Designing a minibinder against a ferritin-like protein

The target is a ferritin-like domain-containing protein from Candidatus Fermentithermobacillaceae bacterium, possibly just one domain of it. The site is a helical surface where nonpolar side chains lie among charged ones.

Target sequence: MDYTFNEYVEGIRRAIEDECSTSAFYRRLAAMVPGTLCGDIFARAAADEYRHAQMLAALLSHPTPYRTAEASSAAMAICPEDIMRAIDGEFGAICEYAELAAMAPTPRARSVLLSILGDEYGHVRMFILLQETGLCGK

Starting binder, 80 residues: MTPQQRMIARWENRVRVLKKFAVTNPELDEIIERSKTASPEEFERLKKEFFRVLAQVLQGISPGEFVEAVEPAIARAQAQ

Predicted starting complex, target first:
């Protein structure tokens, strides 16, 4: 196994952990505003992040880690700082997946990584829109 | 490093990656430079502006177009 392949495998492992953590974070945000469009958007993003963890784990023939988000008390709003944290995380993910795709050992792995990148790009745009419209609260 | 300095460093690295794929706007670099000397209060305003400019950059390209732009650049980089 060469140096580049080792770096790739470690990058995928970190990405799996990040996806699971981000999924749990988005589930917590969705639980703060249940029954709202904002809540539905974060719930969908949480499901996407978990599906990404499954896709990445499959690239390594690993079982997918599971992380249950602790239930949150319902609230009237998600604070702007949490939305900014989500945007910052998704921006980082776009960059990380582009770099991982450049290290991918096969066209199949590259295709999977670019598919995930596209989803994260969609998340960034959606979360910026949520912040600009104030849809998630005051 | 402070939390502000760490965030600025992350922004620099990420903008560098976007530049590899010709997805950039010089205002992002300008905000990064101003942030390096900003007070905590000023930095809070600059964060909002950074993400507003980022939204403008990303709104100019659909997710599918961004992936299509990235793929050839990756292929060129792998051939080197």
């Amino acid at each position: 196994m060469d140096y580049t392949f080792n770096e790739y495998v470690e990058g995928i492992r970190r990405a799996i952990e990040d996806e699971c953590s981000t999924s749990a974070f988005y589930r917590r945000l969705a639980a703060m505003v249940p029954g709202t469009l904002c809540g539905d958007i974060f719930a969908r993003a949480a499901a996407d992040e978990y599906r990404h963890a499954q896709m990445l784990a499959a690239l390594l023939s690993h079982p997918t880690p599971y992380r249950t988000a602790e239930a949150s008390s319902a609230a009237m709003a998600i604070c702007p700082e949490d939305i900014m944290r989500a945007i910052d995380g998704e921006f980082g993910a776009i960059c990380e997946y582009a770099e991982l795709a450049a290290m991918a050992p096969t066209p199949r792995a590259r295709s999977v990584l670019l598919s995930i990148l596209g989803d994260e790009y969609g998340h960034v745009r959606m979360f910026i829109l949520l912040q600009e419209t104030g849809l998630c609260g005051k | 490093m402070t939390p502000q300095q760490r965030m600025i460093a992350r922004w620099e690295n990420r903008v560098r990656v976007l530049k590899k794929f010709a997805v950039t706007n010089p205002e992002l670099d300008e905000i990064i430079e101003r942030s390096k000397t900003a007070s905590p209060e000023e930095f809070e305003r600059l964060k909002k502006e950074f993400f507003r400019v980022l939204a403008q950059v990303l709104q100019g390209i659909s997710p599918g177009e961004f992936v299509e732009a990235v793929e050839p650049a990756i292929a060129r980089a792998q051939a080197q």

All structures and outcomes here are computed predictions, not laboratory measurements. Each variant is made from the parent, meaning the best design so far.

With glutamine in place of binder Met7 and leucine in place of Gln59, the first variant is a much poorer predicted binder. Met7 has no regular partner and Gln59 only grazes target Arg125. The variant cannot be placed reliably, and neither swap can be blamed alone.

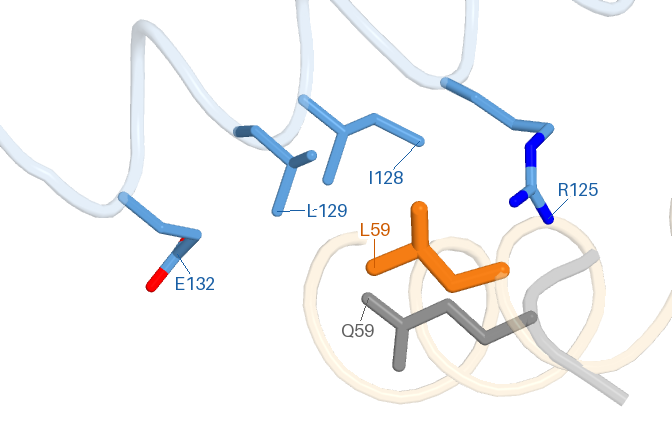
Leucine in place of Gln59 near target Arg125 and Glu132, with the old side chain gray, the new orange and target residues blue. The close-ups each come from a single predicted structure, whose polar contacts are dashed; a bond that most other predictions lack is treated as absent in the text.

Tyrosine in place of Gln59 gives a poorer predicted binder. Its docking is uncertain, and glutamine's faint touch on target Arg125 hardly explains the loss.

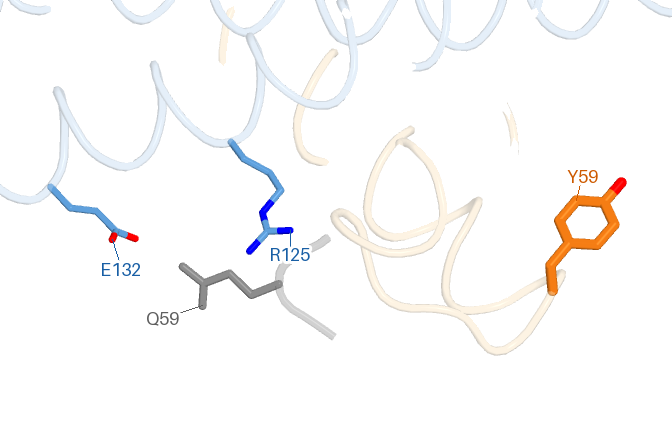
Tyrosine in place of Gln59, overlaid on the parent's pose, near target Arg125 and Glu132.

Glycine in place of Phe66 makes a poorer predicted binder. The ring, on helix 4, rests against target Ile94, Leu117 and Tyr121. Glycine gives up that packing and may loosen the helix, which gains elsewhere apparently cannot offset.

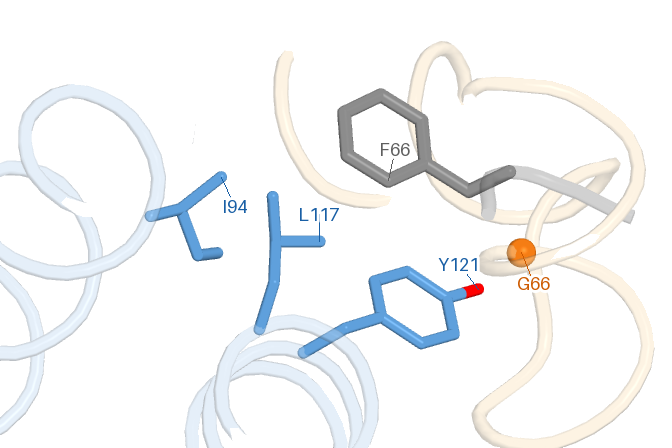
Glycine in place of Phe66, beside target Ile94, Leu117 and Tyr121.

Put glutamine in place of Leu58, and the result is a much poorer predicted binder. This helix 3 leucine nestles against target Tyr121, Val124 and Arg125. The variant finds no dependable position, perhaps because a polar amide suits that greasy patch badly.

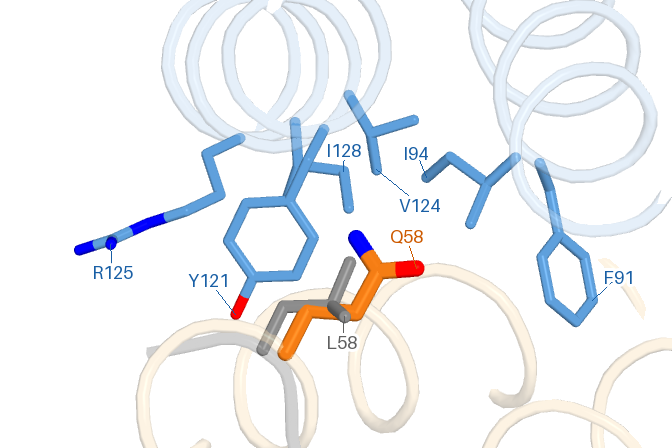
Glutamine in place of Leu58, overlaid on the parent's pose, near target Tyr121, Val124 and Arg125.

The variant with isoleucine in place of Phe66 is a poorer predicted binder. Its placement is unclear, but being nonpolar seems insufficient: target Ile94, Leu117 and Tyr121 may prefer a broad ring.

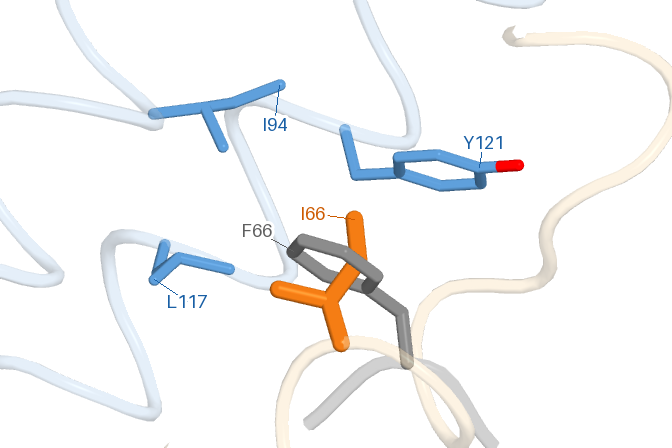
Isoleucine in place of Phe66, beside target Ile94, Leu117 and Tyr121.

Aspartate in place of Pro63 yields a poorer predicted binder. Proline, early in helix 4, leans on target Tyr121. A charge probably serves that contact less well, though the new arrangement is too uncertain to tell.

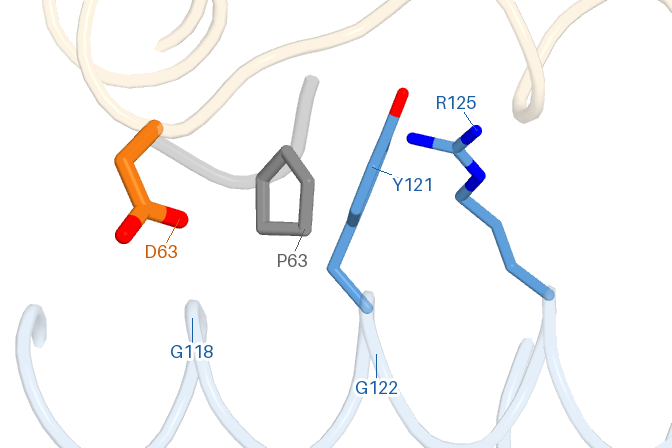
Aspartate in place of Pro63, overlaid on the parent's pose, near target Gly118 and Tyr121.

Glutamate in place of Arg6, together with serine in place of Lys47, makes a better predicted binder. Position 6 on helix 1 has no lasting contact either way, and position 47 on helix 3 still meets target Met84. The binder shifts, bringing its Leu18 onto target Cys95 and its Phe21 onto target Glu99 and Ala102, while its Gln78 loses hydrogen bonds. Credit cannot be divided, and both swaps carry forward.

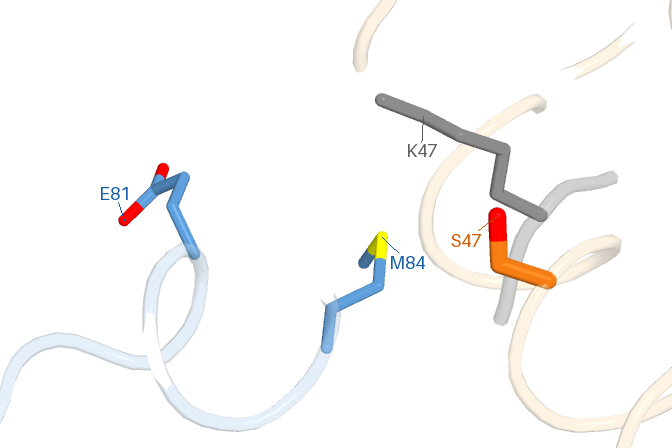
Serine in place of Lys47, near target Glu81 and Met84.

With glutamine in place of Phe51, the design is a poorer predicted binder. The helix 3 ring covers target Met84, Ile87, Asp88 and Ile128. Glutamine hydrogen-bonds to the Met84 backbone and reaches target Phe91, but binder Leu18 and Phe50 leave Phe91. Lost nonpolar packing likely outweighs the new bond.

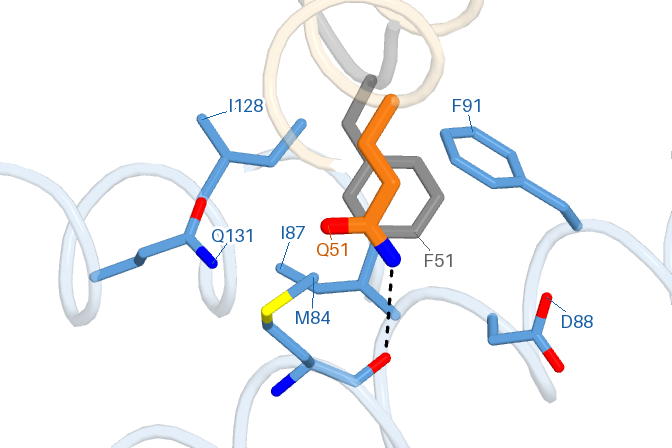
Glutamine in place of Phe51, among target Met84, Ile87 and Phe91.

Histidine in place of Arg52 plus phenylalanine in place of Ile61 produces a poorer predicted binder. Histidine turns a faint touch on target Glu132 into a hydrogen bond, and loop position 61 keeps its backbone bond to target Tyr121. Binder Phe21 leaves target Ala102, but the contacts offer no clear cause.

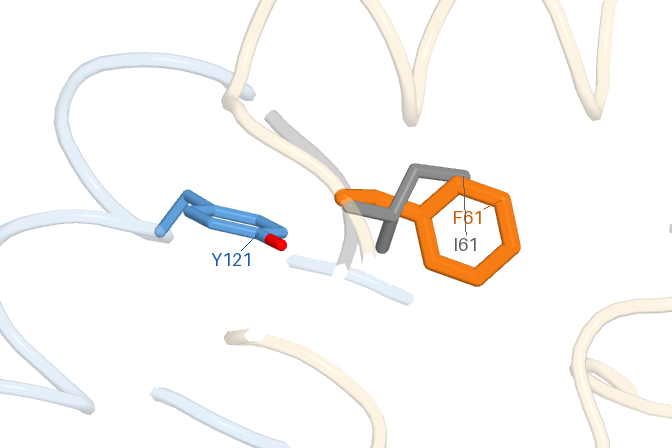
Phenylalanine in place of Ile61 near target Tyr121, with the parent overlaid on the new pose.

Arginine in place of Pro72 gives a much better predicted binder. Neither residue holds a contact with the target. Proline disrupts helical hydrogen bonding, so its removal may let helix 4 settle, although the added charge could also matter. The binder repositions: its Arg10 gains a salt bridge to target Glu81, its Val17 meets target Phe91, and its Phe51 reaches target Gln131. This becomes the parent.

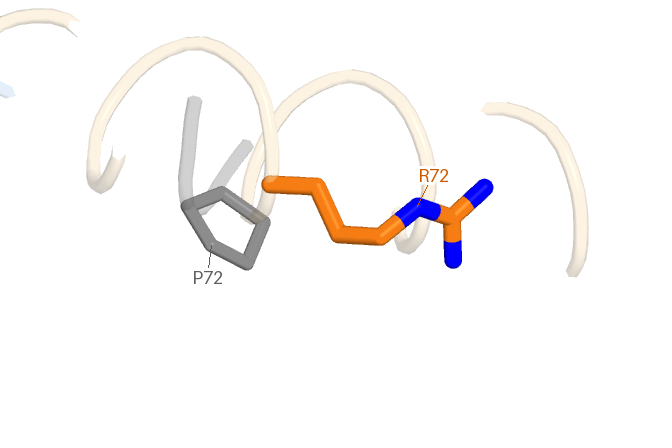
Arginine in place of Pro72, with the previous parent overlaid on the new pose and no target residue near enough to draw.

Combining tryptophan in place of Val17 with isoleucine in place of Leu58 makes a much poorer predicted binder. On helix 1, position 17 keeps target Cys95 but trades Phe91 for Glu99. Isoleucine retains leucine's packing but loses the backbone hydrogen bond to target Arg125. Either bulk or altered branching could be responsible.

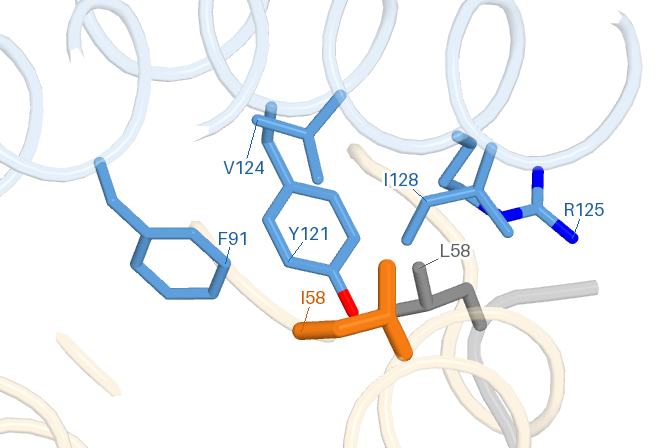
Isoleucine in place of Leu58, beside target Tyr121, Arg125 and Ile128.

Tyrosine in place of Phe21 and aspartate in place of Glu71 leave predicted binding about the same. The positions still rest on target Ala98 and Leu114, respectively. Aspartate adds a salt bridge to target Arg110, but the pair brings no net benefit and is not kept.

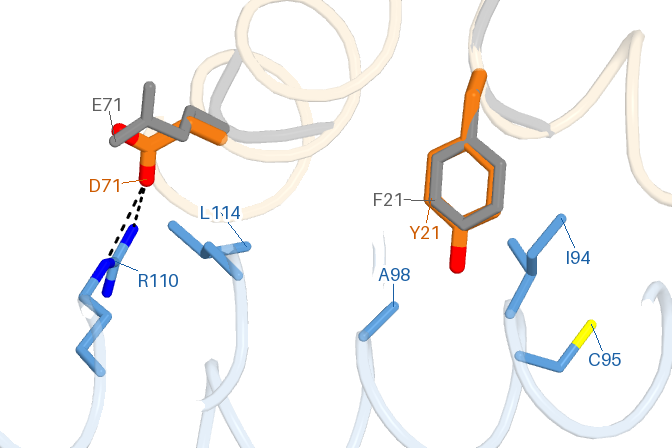
Tyrosine in place of Phe21 and aspartate in place of Glu71, near target Ala98, Arg110 and Leu114.

A variant with glycine in place of Phe66 and valine in place of Glu71 is a much poorer predicted binder. The ring's packing vanishes, valine only skims target Leu114, and the binder shifts, shedding the contacts gained with Arg72. Glycine alone hurts the starting design, so it probably contributes here.

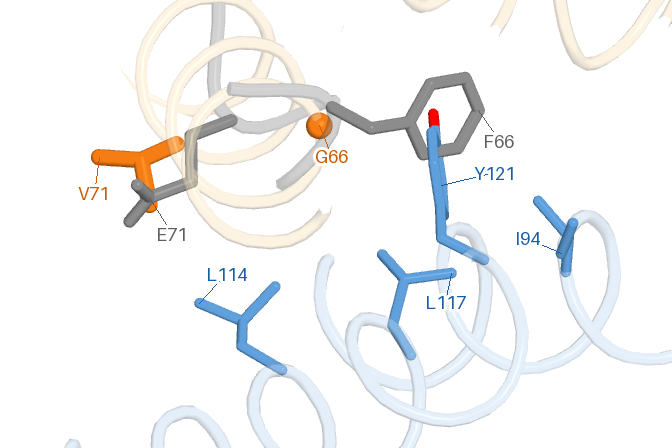
Glycine in place of Phe66 and valine in place of Glu71, near target Ile94, Leu114, Leu117 and Tyr121.

Tryptophan in place of Arg14 makes a better predicted binder. The helix 1 arginine lies against target Ile87 and Phe91 and forms a salt bridge with Asp88. Tryptophan keeps that packing, extends it to target Met84 and Ile128, and hydrogen-bonds to Asp88. Its indole plausibly buries more nonpolar surface while still giving the acid a partner. The swap joins the parent.

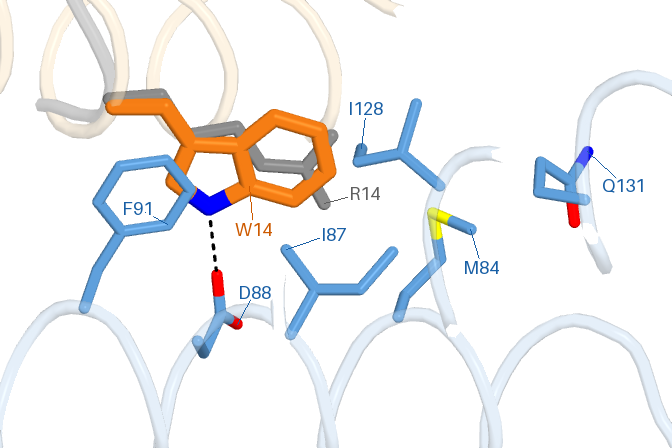
Tryptophan in place of Arg14, among target Met84, Ile87, Asp88, Phe91 and Ile128.

With isoleucine in place of Ala55 and asparagine in place of Gln78, the variant is a comparable predicted binder. Position 55 exchanges target Glu132 for Ile128 and Leu129, while the shorter asparagine loses the hydrogen bond to target Ala102. Backbone bonds to target Arg125 also go, so gains and losses may cancel. The parent stays.

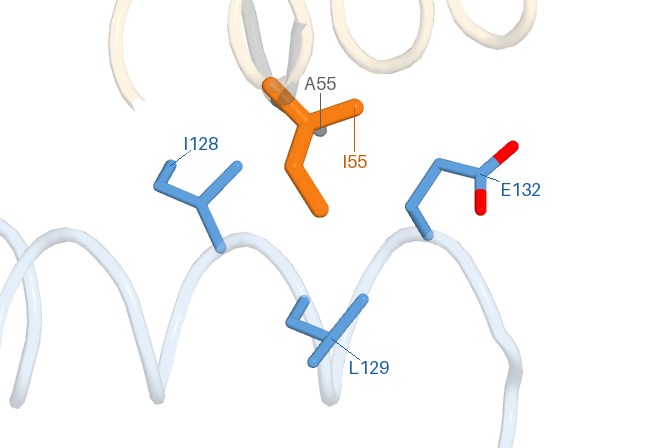
Isoleucine in place of Ala55, near target Ile128, Leu129 and Glu132.

Isoleucine in place of Arg10 makes little difference to predicted binding and is not kept. Salt bridges from helix 1 to target Glu81 and Asp88 give way to glancing contact with Met84 and Asp88, suggesting that those bridges add little.

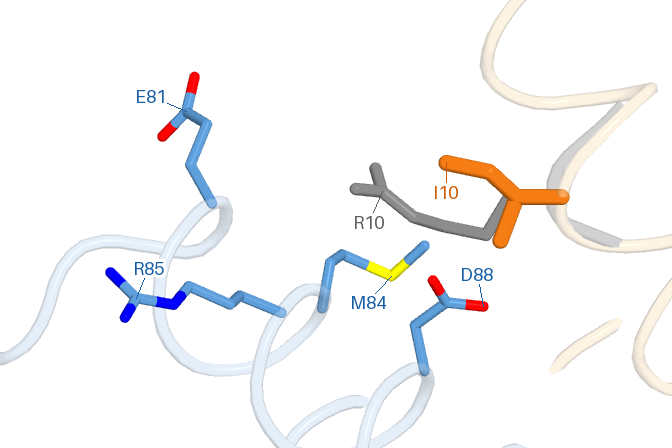
Isoleucine in place of Arg10, near target Glu81, Met84 and Asp88.

Lysine in place of Arg52 with phenylalanine in place of Gln78 gives a similar predicted binder, so the parent stands. Position 52 still just brushes target Glu132. At position 78 on helix 4, packing against target Ala102 replaces a hydrogen bond to its backbone, possibly an even trade.

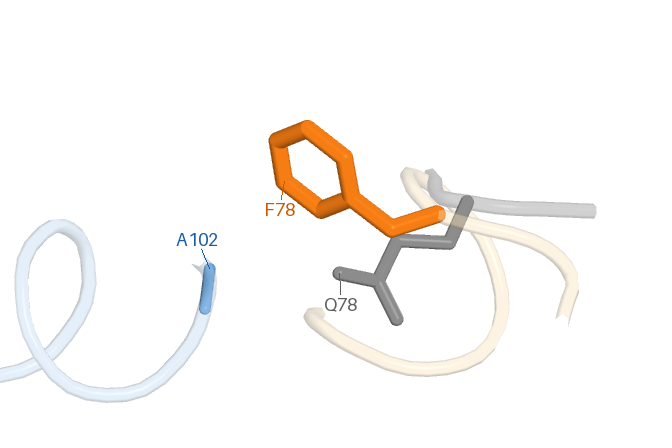
Phenylalanine in place of Gln78, beside target Ala102.

Glutamate in place of Gln59 leaves predicted binding essentially unchanged and is not adopted. A backbone hydrogen bond to target Arg125 fades to a light touch, and no salt bridge forms despite the opposite charges.

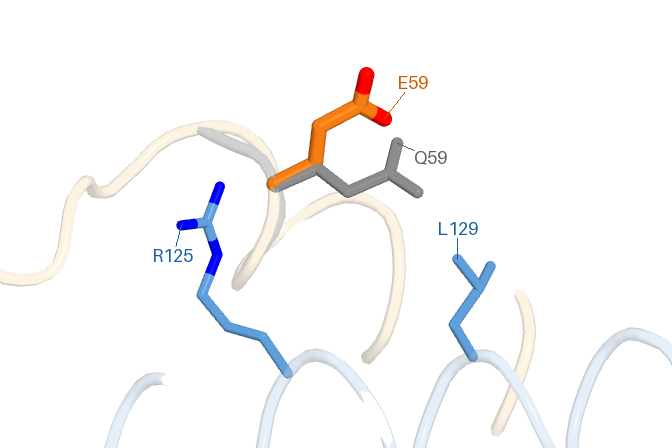
Glutamate in place of Gln59, near target Arg125 and Leu129.

The best design overall carries Glu6, Trp14, Ser47 and Arg72. It is a much better predicted binder than the start, with a confidently modelled interface.

Final binder: MTPQQEMIARWENWVRVLKKFAVTNPELDEIIERSKTASPEEFERLSKEFFRVLAQVLQGISPGEFVEAVERAIARAQAQ

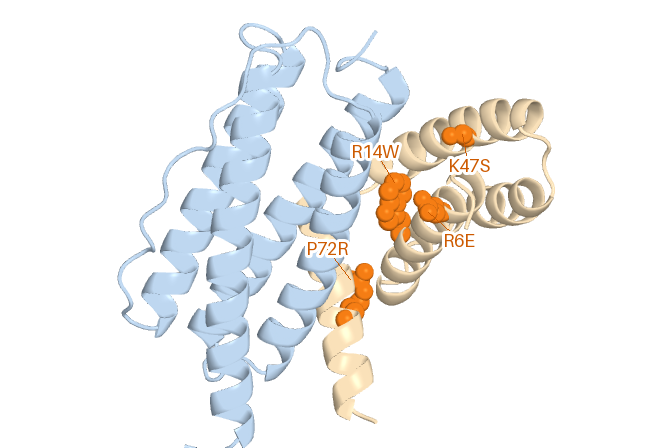
The final complex, with the target pale blue, the binder pale orange and changed side chains as orange spheres.

The predictions favor broad nonpolar packing from binder helices 1, 3 and 4. Position 14 benefits from tryptophan, which covers the patch around target Ile87 and Phe91 while bonding to Asp88. Binder Phe51 covers target Met84 and Ile128, and binder Leu58, Pro63 and Phe66 surround target Tyr121, supported by backbone hydrogen bonds to Tyr121 and Arg125. Away from the contact surface, arginine is strongly preferred to proline at binder position 72.

The predictions argue against polar replacements at binder positions 51, 58 and 63, against removing the ring at 66 and, in the starting design, against tyrosine at 59. Binder positions 10 and 78 appear more tolerant, and salt bridges at the rim seem to matter less than well-fitted aromatic and aliphatic side chains in the center.